Client: The target is a helix-turn-helix domain-containing protein, or possibly one domain of it: MDESKNCMPEMAFLTLHKAAVYLGISPNTLYVWRHRRQGPPSFQMGRRVMYRISALDEWVDRQEMADSRSNPALNPLNCKPLRRTS

The starting design is an 84-residue minibinder: QSAASVFRELMDAFGEILKEYRGEEYDEEDAEAMREFVRNMASEILRRSSSPSELRRRFLRLLEDFKDDYPIIRAFVRYIERQQ

In silico complex, binder last:
């Protein structure tokens, strides 16, 4: 019954390089984002910067929701004071 | 001593520091990514620097912004500071 939902142990965390691969971006971008407190949440485990996979997924969802091409409420053409895009 | 020579010396020194961090908490892919990050920062500073001392000063200042985020960069900052 639960064959597709019985996810076998997968790594819950990725190192910075692997997170960059997962997101399809360069490691440089993640180094800068972490410094600027931008991008997906991260933390240090020892000397490694780690990313929790679920946090990466949630962050991607938020980018999609924040993009005016994906969320009509954020379209600048709809955000004039006369239009009330709340 | 030229800015380009200082650049090469600093990159060689970072490479040595990276060797001390490999094998414990840095795999090869992360080490290479960090090396490229640091090299890219240094290259940009080099293109904008007219003297070796300007390169060292600007690069150190840039690295200090990152030292709290990356322990390997903190180690590199301390290395550079001890040369002064």
């Amino acid at each position: 019954m639960d064959e597709s939902k019985n996810c076998m142990p997968e790594m819950a965390f990725l190192t910075l390089h692997k997170a960059a691969v997962y997101l399809g971006i360069s490691p440089n971008t993640l180094y800068v984002w972490r410094h600027r407190r931008q991008g997906p949440p991260s933390f240090q485990m020892g000397r490694r910067v780690m990313y929790r996979i679920s946090a990466l997924d949630e962050w991607v969802d938020r980018q999609e929701m924040a993009d005016s091409r994906s969320n009509p409420a954020l379209n600048p053409l709809n955000c004039k004071p006369l239009r009330r895009t709340s | 001593q030229s800015a380009a020579s200082v650049f090469r010396e600093l990159m060689d020194a970072f490479g040595e520091i990276l060797k001390e961090y490999r094998g414990e908490e840095y795999d090869e892919e992360d080490a290479e990514a960090m090396r490229e990050f640091v090299r890219n920062m240094a290259s940009e500073i080099l293109r904008r620097s007219s003297s070796p001392s300007e390169l060292r000063r600007r690069f150190l200042r840039l690295l200090e912004d990152f030292k709290d985020d990356y322990p390997i960069i903190r180690a590199f900052v301390r290395y550079i500071e001890r040369q002064q």

How does it sit on the target?

Consultant: Binder helix 2 lies against target T15, H17, P27, N28 and Y31. Helix 3 meets target H35, and binder Y70 nestles among target Y31, R34 and V49. Binder D27 and E29 form salt bridges with target K18, while Y21, E25 and P71 touch target R47. However plausible, all the structures and binding effects here are computed, not measured.

Client: Consider F66->N, replacing a binder ring that rests against target H35. Does it raise, lower, or preserve binding?

Consultant: It lowers predicted binding sharply. No reliable bound arrangement emerges, perhaps because the small, polar asparagine cannot supply the ring's packing surface. The starting design remains the running best.

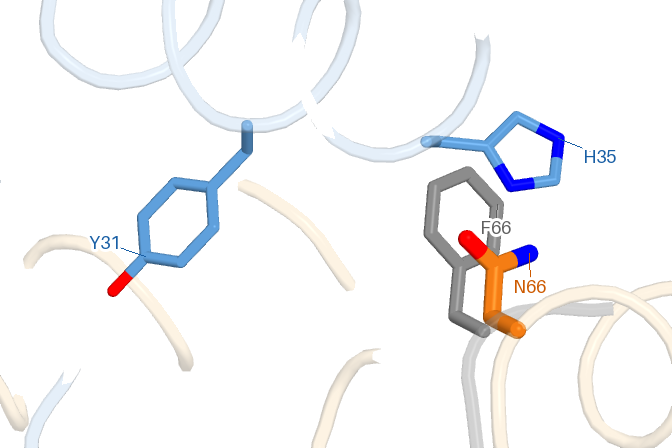
F66->N is shown with the old side chain in gray, the new one in orange, and target Y31 and H35 in blue. These views use one predicted model apiece and draw its polar contacts as dashes; some don't hold up in repeat predictions, and the text doesn't count them.

Client: Binder D27 pairs with target K18, and F66 touches target H35. If you tried D27->Y + F66->T, what would you anticipate?

Consultant: A large decline in predicted binding, with no dependable placement. Losing either the salt bridge or the aromatic packing could be responsible.

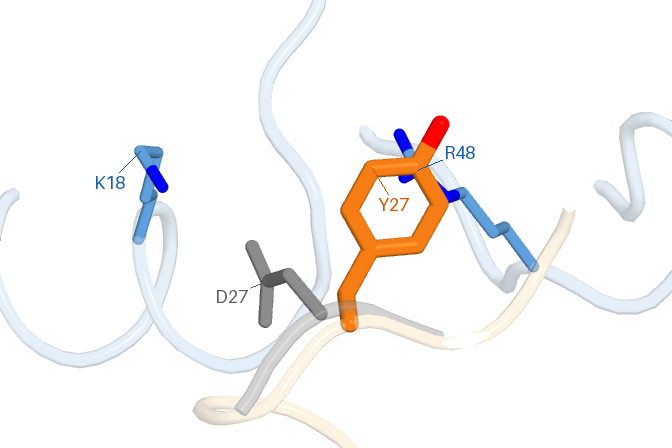
D27->Y is overlaid on the earlier design's pose, beside target K18 and R48.

Client: What happens to binding with F37->S, where the phenylalanine lies against target N28 and Y31?

Consultant: It is predicted to deteriorate greatly. The binder's position becomes uncertain, and serine is probably too small to cover that stretch of target helix.

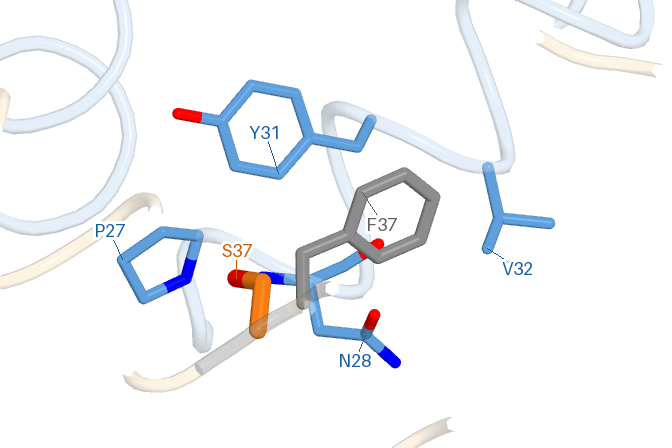
F37->S is shown with target P27, N28, Y31 and V32.

Client: Consider E29->R + D69->E. Binder E29 touches target H17 and pairs with K18, while binder D69 hydrogen-bonds to target H35 and has a backbone bond with Q44. Does binding rise, fall or hold?

Consultant: It falls steeply in the prediction, leaving no trustworthy complex. Arginine may repel target K18, and the longer glutamate may misplace its hydrogen bond, but this round cannot separate the two.

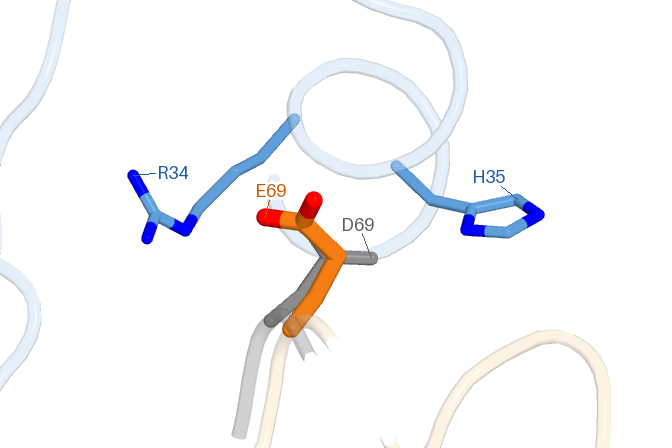
D69->E is shown with target R34 and H35.

Client: Binder D30 hydrogen-bonds to target T15 and the H17 backbone, and binder P71 touches target R47. What would you expect from D30->N + P71->R?

Consultant: A decline in predicted binding, without a clear docking position. Neutralizing the aspartate may weaken its hydrogen bonds, or the new arginine may repel target R47.

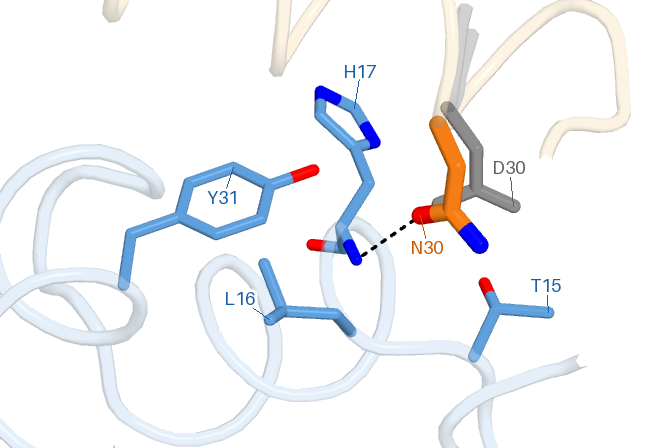
D30->N is shown with target T15, L16, H17 and Y31.

Client: What happens when the binder carries E25->D + P71->H? Both original residues touch target R47, and E25 has a backbone hydrogen bond with target R48.

Consultant: Predicted binding improves greatly, and both edits enter the running best. D25 keeps the bond with target R48, H71 lies against target R47, and binder D69 switches its backbone bond from target Q44 to R34. A histidine ring may suit arginine's flat charged group, though neither edit can take the credit alone.

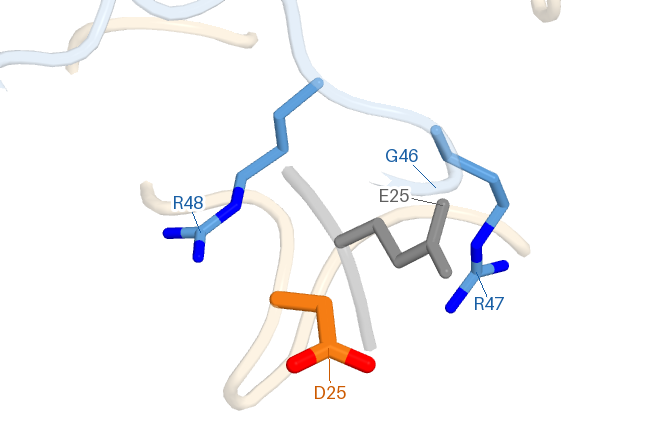
E25->D is shown with target G46, R47 and R48.

Client: Consider M34->H + D65->Q. M34 meets target Y31 through packing and a backbone hydrogen bond, and D65 has a backbone bond with target H35. Is binding raised, lowered or preserved?

Consultant: Roughly preserved, by prediction, so neither edit is kept. Those contacts persist, plausibly because backbone bonds depend little on the side chain. H34 adds a hydrogen bond to target Y31 and binder D25 gains contact with target R47, but binder D30 loses its bond to the target H17 backbone. These changes may cancel.

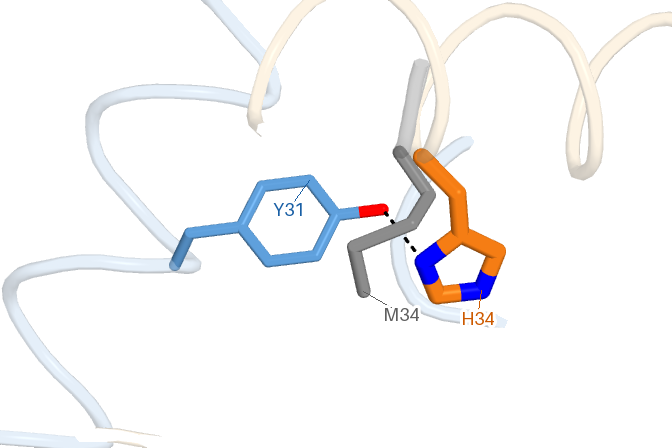
M34->H is shown with target Y31.

Client: Binder H71 now leans on target R47. If you tried H71->V, what would you anticipate?

Consultant: A large predicted decline, with no reliable fit. This suggests histidine matters here, perhaps because branched valine cannot offer the arginine a flat face.

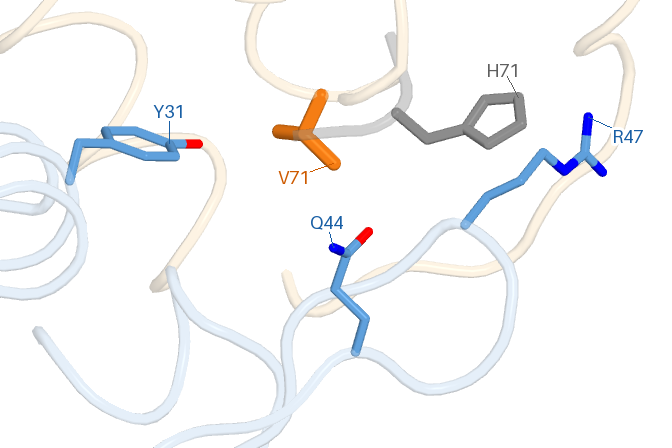
H71->V is overlaid on the earlier design's pose, beside target Y31, Q44 and R47.

Client: What happens with D30->F, replacing the aspartate bonded to target T15 and the H17 backbone?

Consultant: Modelled binding deteriorates badly, and the binder cannot be placed with confidence. Phenylalanine cannot make those hydrogen bonds and may crowd the start of the target helix.

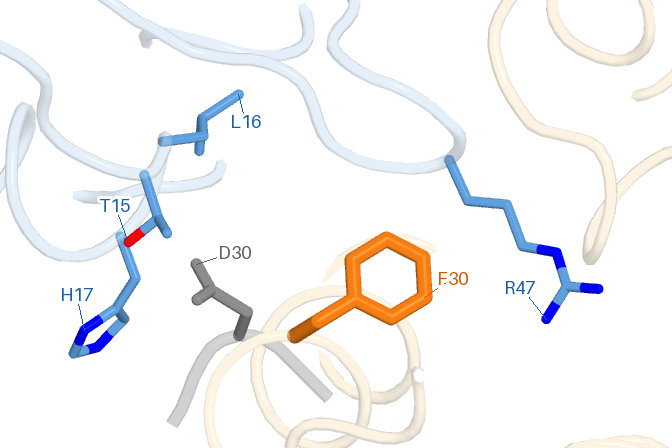
D30->F is shown with target T15, L16, H17 and R47.

Client: Consider D27->E + F66->S, changing the binder's partners for target K18 and H35, respectively. Does that raise, lower or preserve binding?

Consultant: It lowers predicted binding greatly, and no convincing complex forms. Glutamate keeps the charge, so suspicion falls on losing the ring, as in the other F66 variants. The longer acid could still contribute.

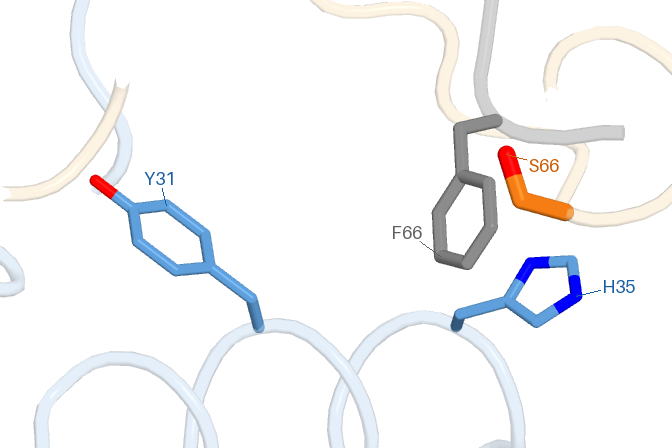
F66->S is overlaid on the earlier design's pose, beside target Y31 and H35.

Client: I80, in binder helix 4, has no lasting contact with the target. What would you expect from I80->L?

Consultant: An improvement in predicted binding, so L80 joins the running best. It makes no consistent target contact either, so the contacts don't explain the gain. Leucine's greater preference for helices is one possibility.

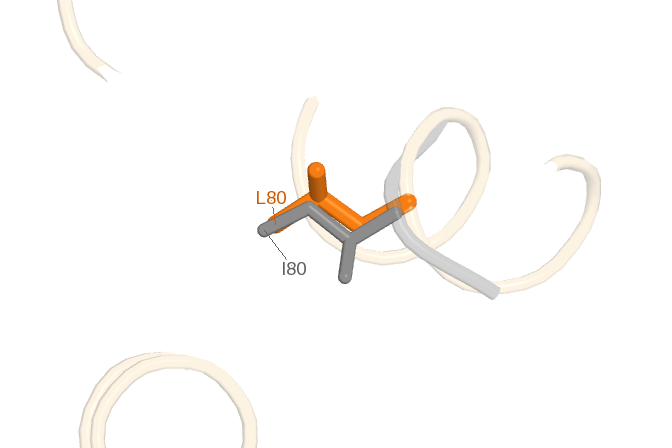
I80->L is shown with no target residue near enough to draw.

Client: What happens with E29->W, where the glutamate rests against target H17?

Consultant: Binding is predicted to deteriorate sharply. Tryptophan still touches target H17, so the contacts offer no clear cause. Losing negative charge near target K18 might matter, which would also fit the earlier arginine variant.

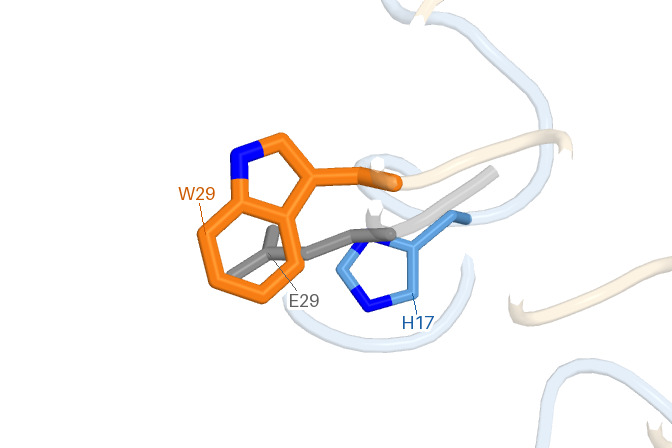
E29->W is shown with target H17.

Client: Consider Y70->W. This loop tyrosine sits among target Y31, R34 and V49 and hydrogen-bonds to the Y31 backbone. Does binding rise, fall or hold?

Consultant: Computed binding falls a long way. Tryptophan keeps those neighbours and reaches target L16, but the hydrogen bond disappears, as does binder D69's packing against target H35. The tyrosine's hydroxyl and fit seem to matter more than extra surface.

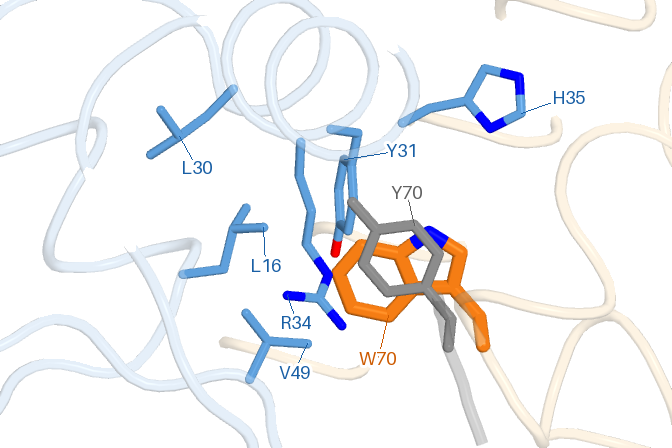
Y70->W is shown with target L16, L30, Y31, R34, H35 and V49.

Client: Binder D68 only grazes target Q44. D69 touches and hydrogen-bonds to target H35, and has a backbone bond with target R34. What would you anticipate from D68->S + D69->N?

Consultant: A predicted decline. S68 has no persistent contact. N69 touches target R34 and has backbone bonds with it and Q44, but lets go of H35, while binder F66 gains contact with target V32. Losing the H35 bond or the negative charges may be the cost.

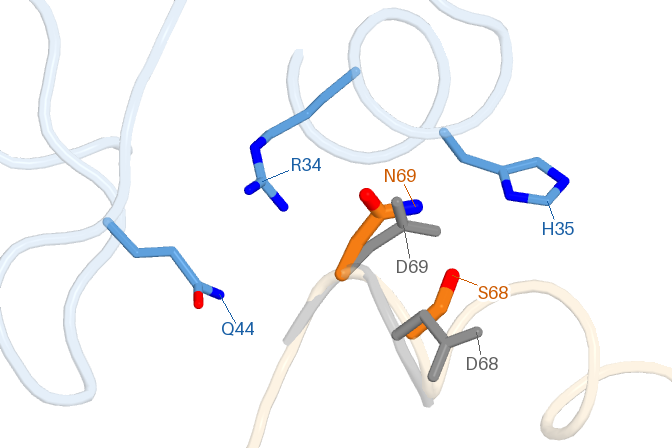
D68->S + D69->N is shown with target R34, H35 and Q44.

Client: In the running best, D25 lies against target R47 and forms a salt bridge with it. What happens with D25->H?

Consultant: Predicted binding stays about level, so D25 is retained. Histidine touches target R47 without the salt bridge, and binder Y26 gains contact with target R48. Packing may make up for the lost charge pair.

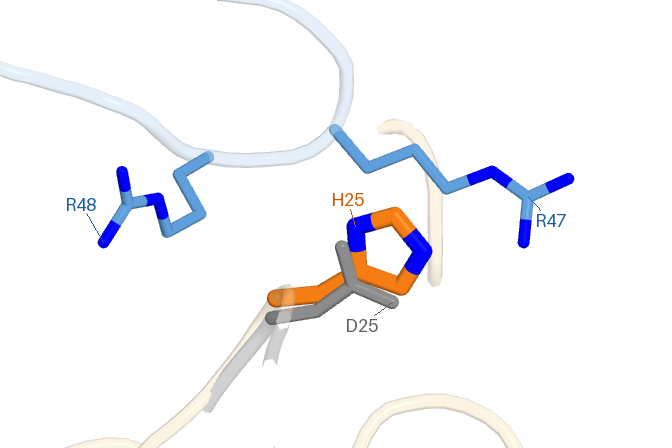
D25->H is shown with target R47 and R48.

Client: Consider F37->Y, adding a hydroxyl to the ring against target N28 and Y31. Is binding raised, lowered or preserved?

Consultant: Greatly lowered in the prediction, with no dependable bound position. The site may lack room or a hydrogen-bond partner for the hydroxyl.

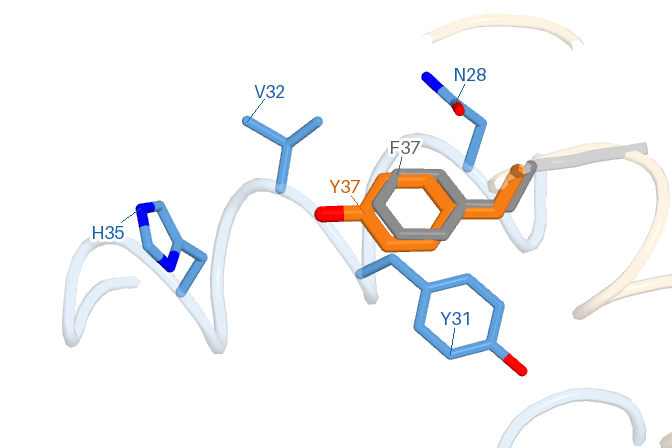
F37->Y is shown with target N28, Y31, V32 and H35.

Client: Binder Y26 just brushes target R47, while F37 covers target N28 and Y31. If you tried Y26->F + F37->V, what would you expect?

Consultant: A steep predicted decline, with the docking unresolved. The serine and tyrosine results make losing F37 the likelier cause, although the Y26 edit is not tested alone.

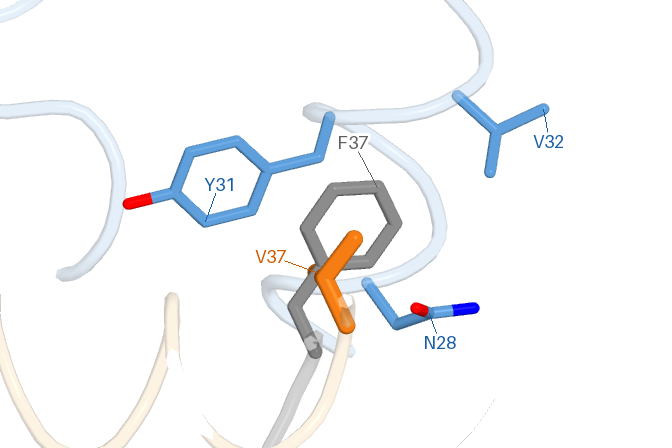
F37->V is shown with target N28, Y31 and V32.

Client: What happens with D30->E, lengthening the acid that touches target T15 and hydrogen-bonds to it and the H17 backbone?

Consultant: Binding is predicted to improve, and E30 enters the running best. It keeps those hydrogen bonds and now lies against target L16 and H17, while binder E20 gains a backbone bond with target R47. The extra methylene probably adds packing while leaving the carboxylate at the start of the target helix, where exposed backbone NH groups welcome negative charge.

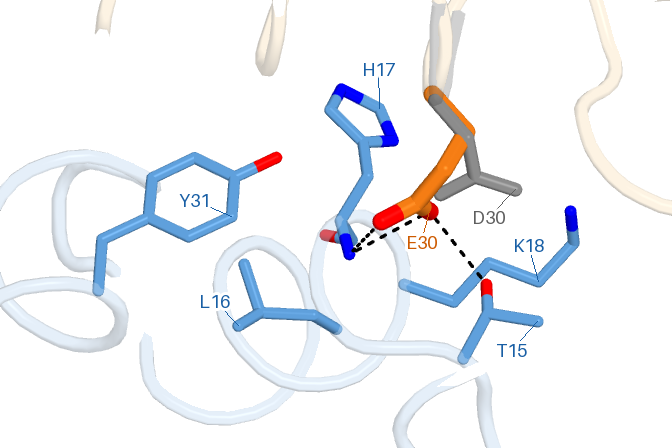
D30->E is shown with target T15, L16, H17, K18 and Y31.

Client: Which design is best overall?

Consultant: The one carrying E25->D + D30->E + P71->H + I80->L, predicted to bind far better than the start: QSAASVFRELMDAFGEILKEYRGEDYDEEEAEAMREFVRNMASEILRRSSSPSELRRRFLRLLEDFKDDYHIIRAFVRYLERQQ

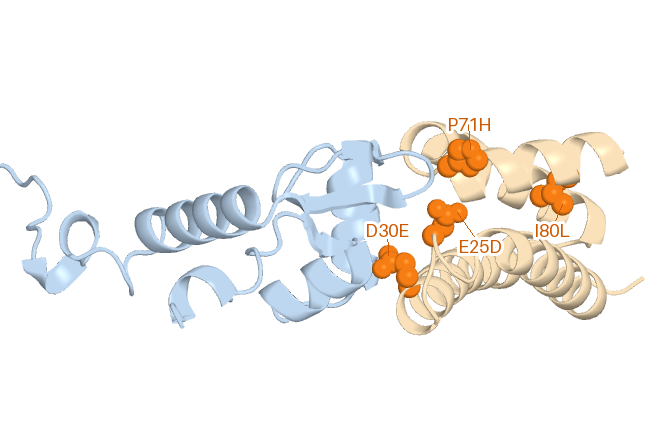
The final complex shows the target in pale blue and the binder in pale orange, with side chains that differ from the start as orange spheres.

Client: What does this target want from a binder?

Consultant: The predictions favor particular rings on the binder: F37 against target N28 and Y31, F66 against target H35, Y70 bonding to the target Y31 backbone, and H71 beside target R47.

They also favor acids around those rings, most clearly glutamate at binder position 30, by target T15, L16 and H17. Binder E29 near target H17 is worth keeping. So, less certainly, are D27 facing target K18 and D69 facing target H35, which change only in paired edits. Binder position 25 accepts aspartate or histidine, positions 34 and 65 appear to have some latitude, and leucine is preferred to isoleucine at 80.

The predictions argue against small side chains at 37 and 66, valine at 71, and bulky aromatics at 29 and 30. They also caution against treating rings as interchangeable, since both F37->Y and Y70->W carry a large predicted cost.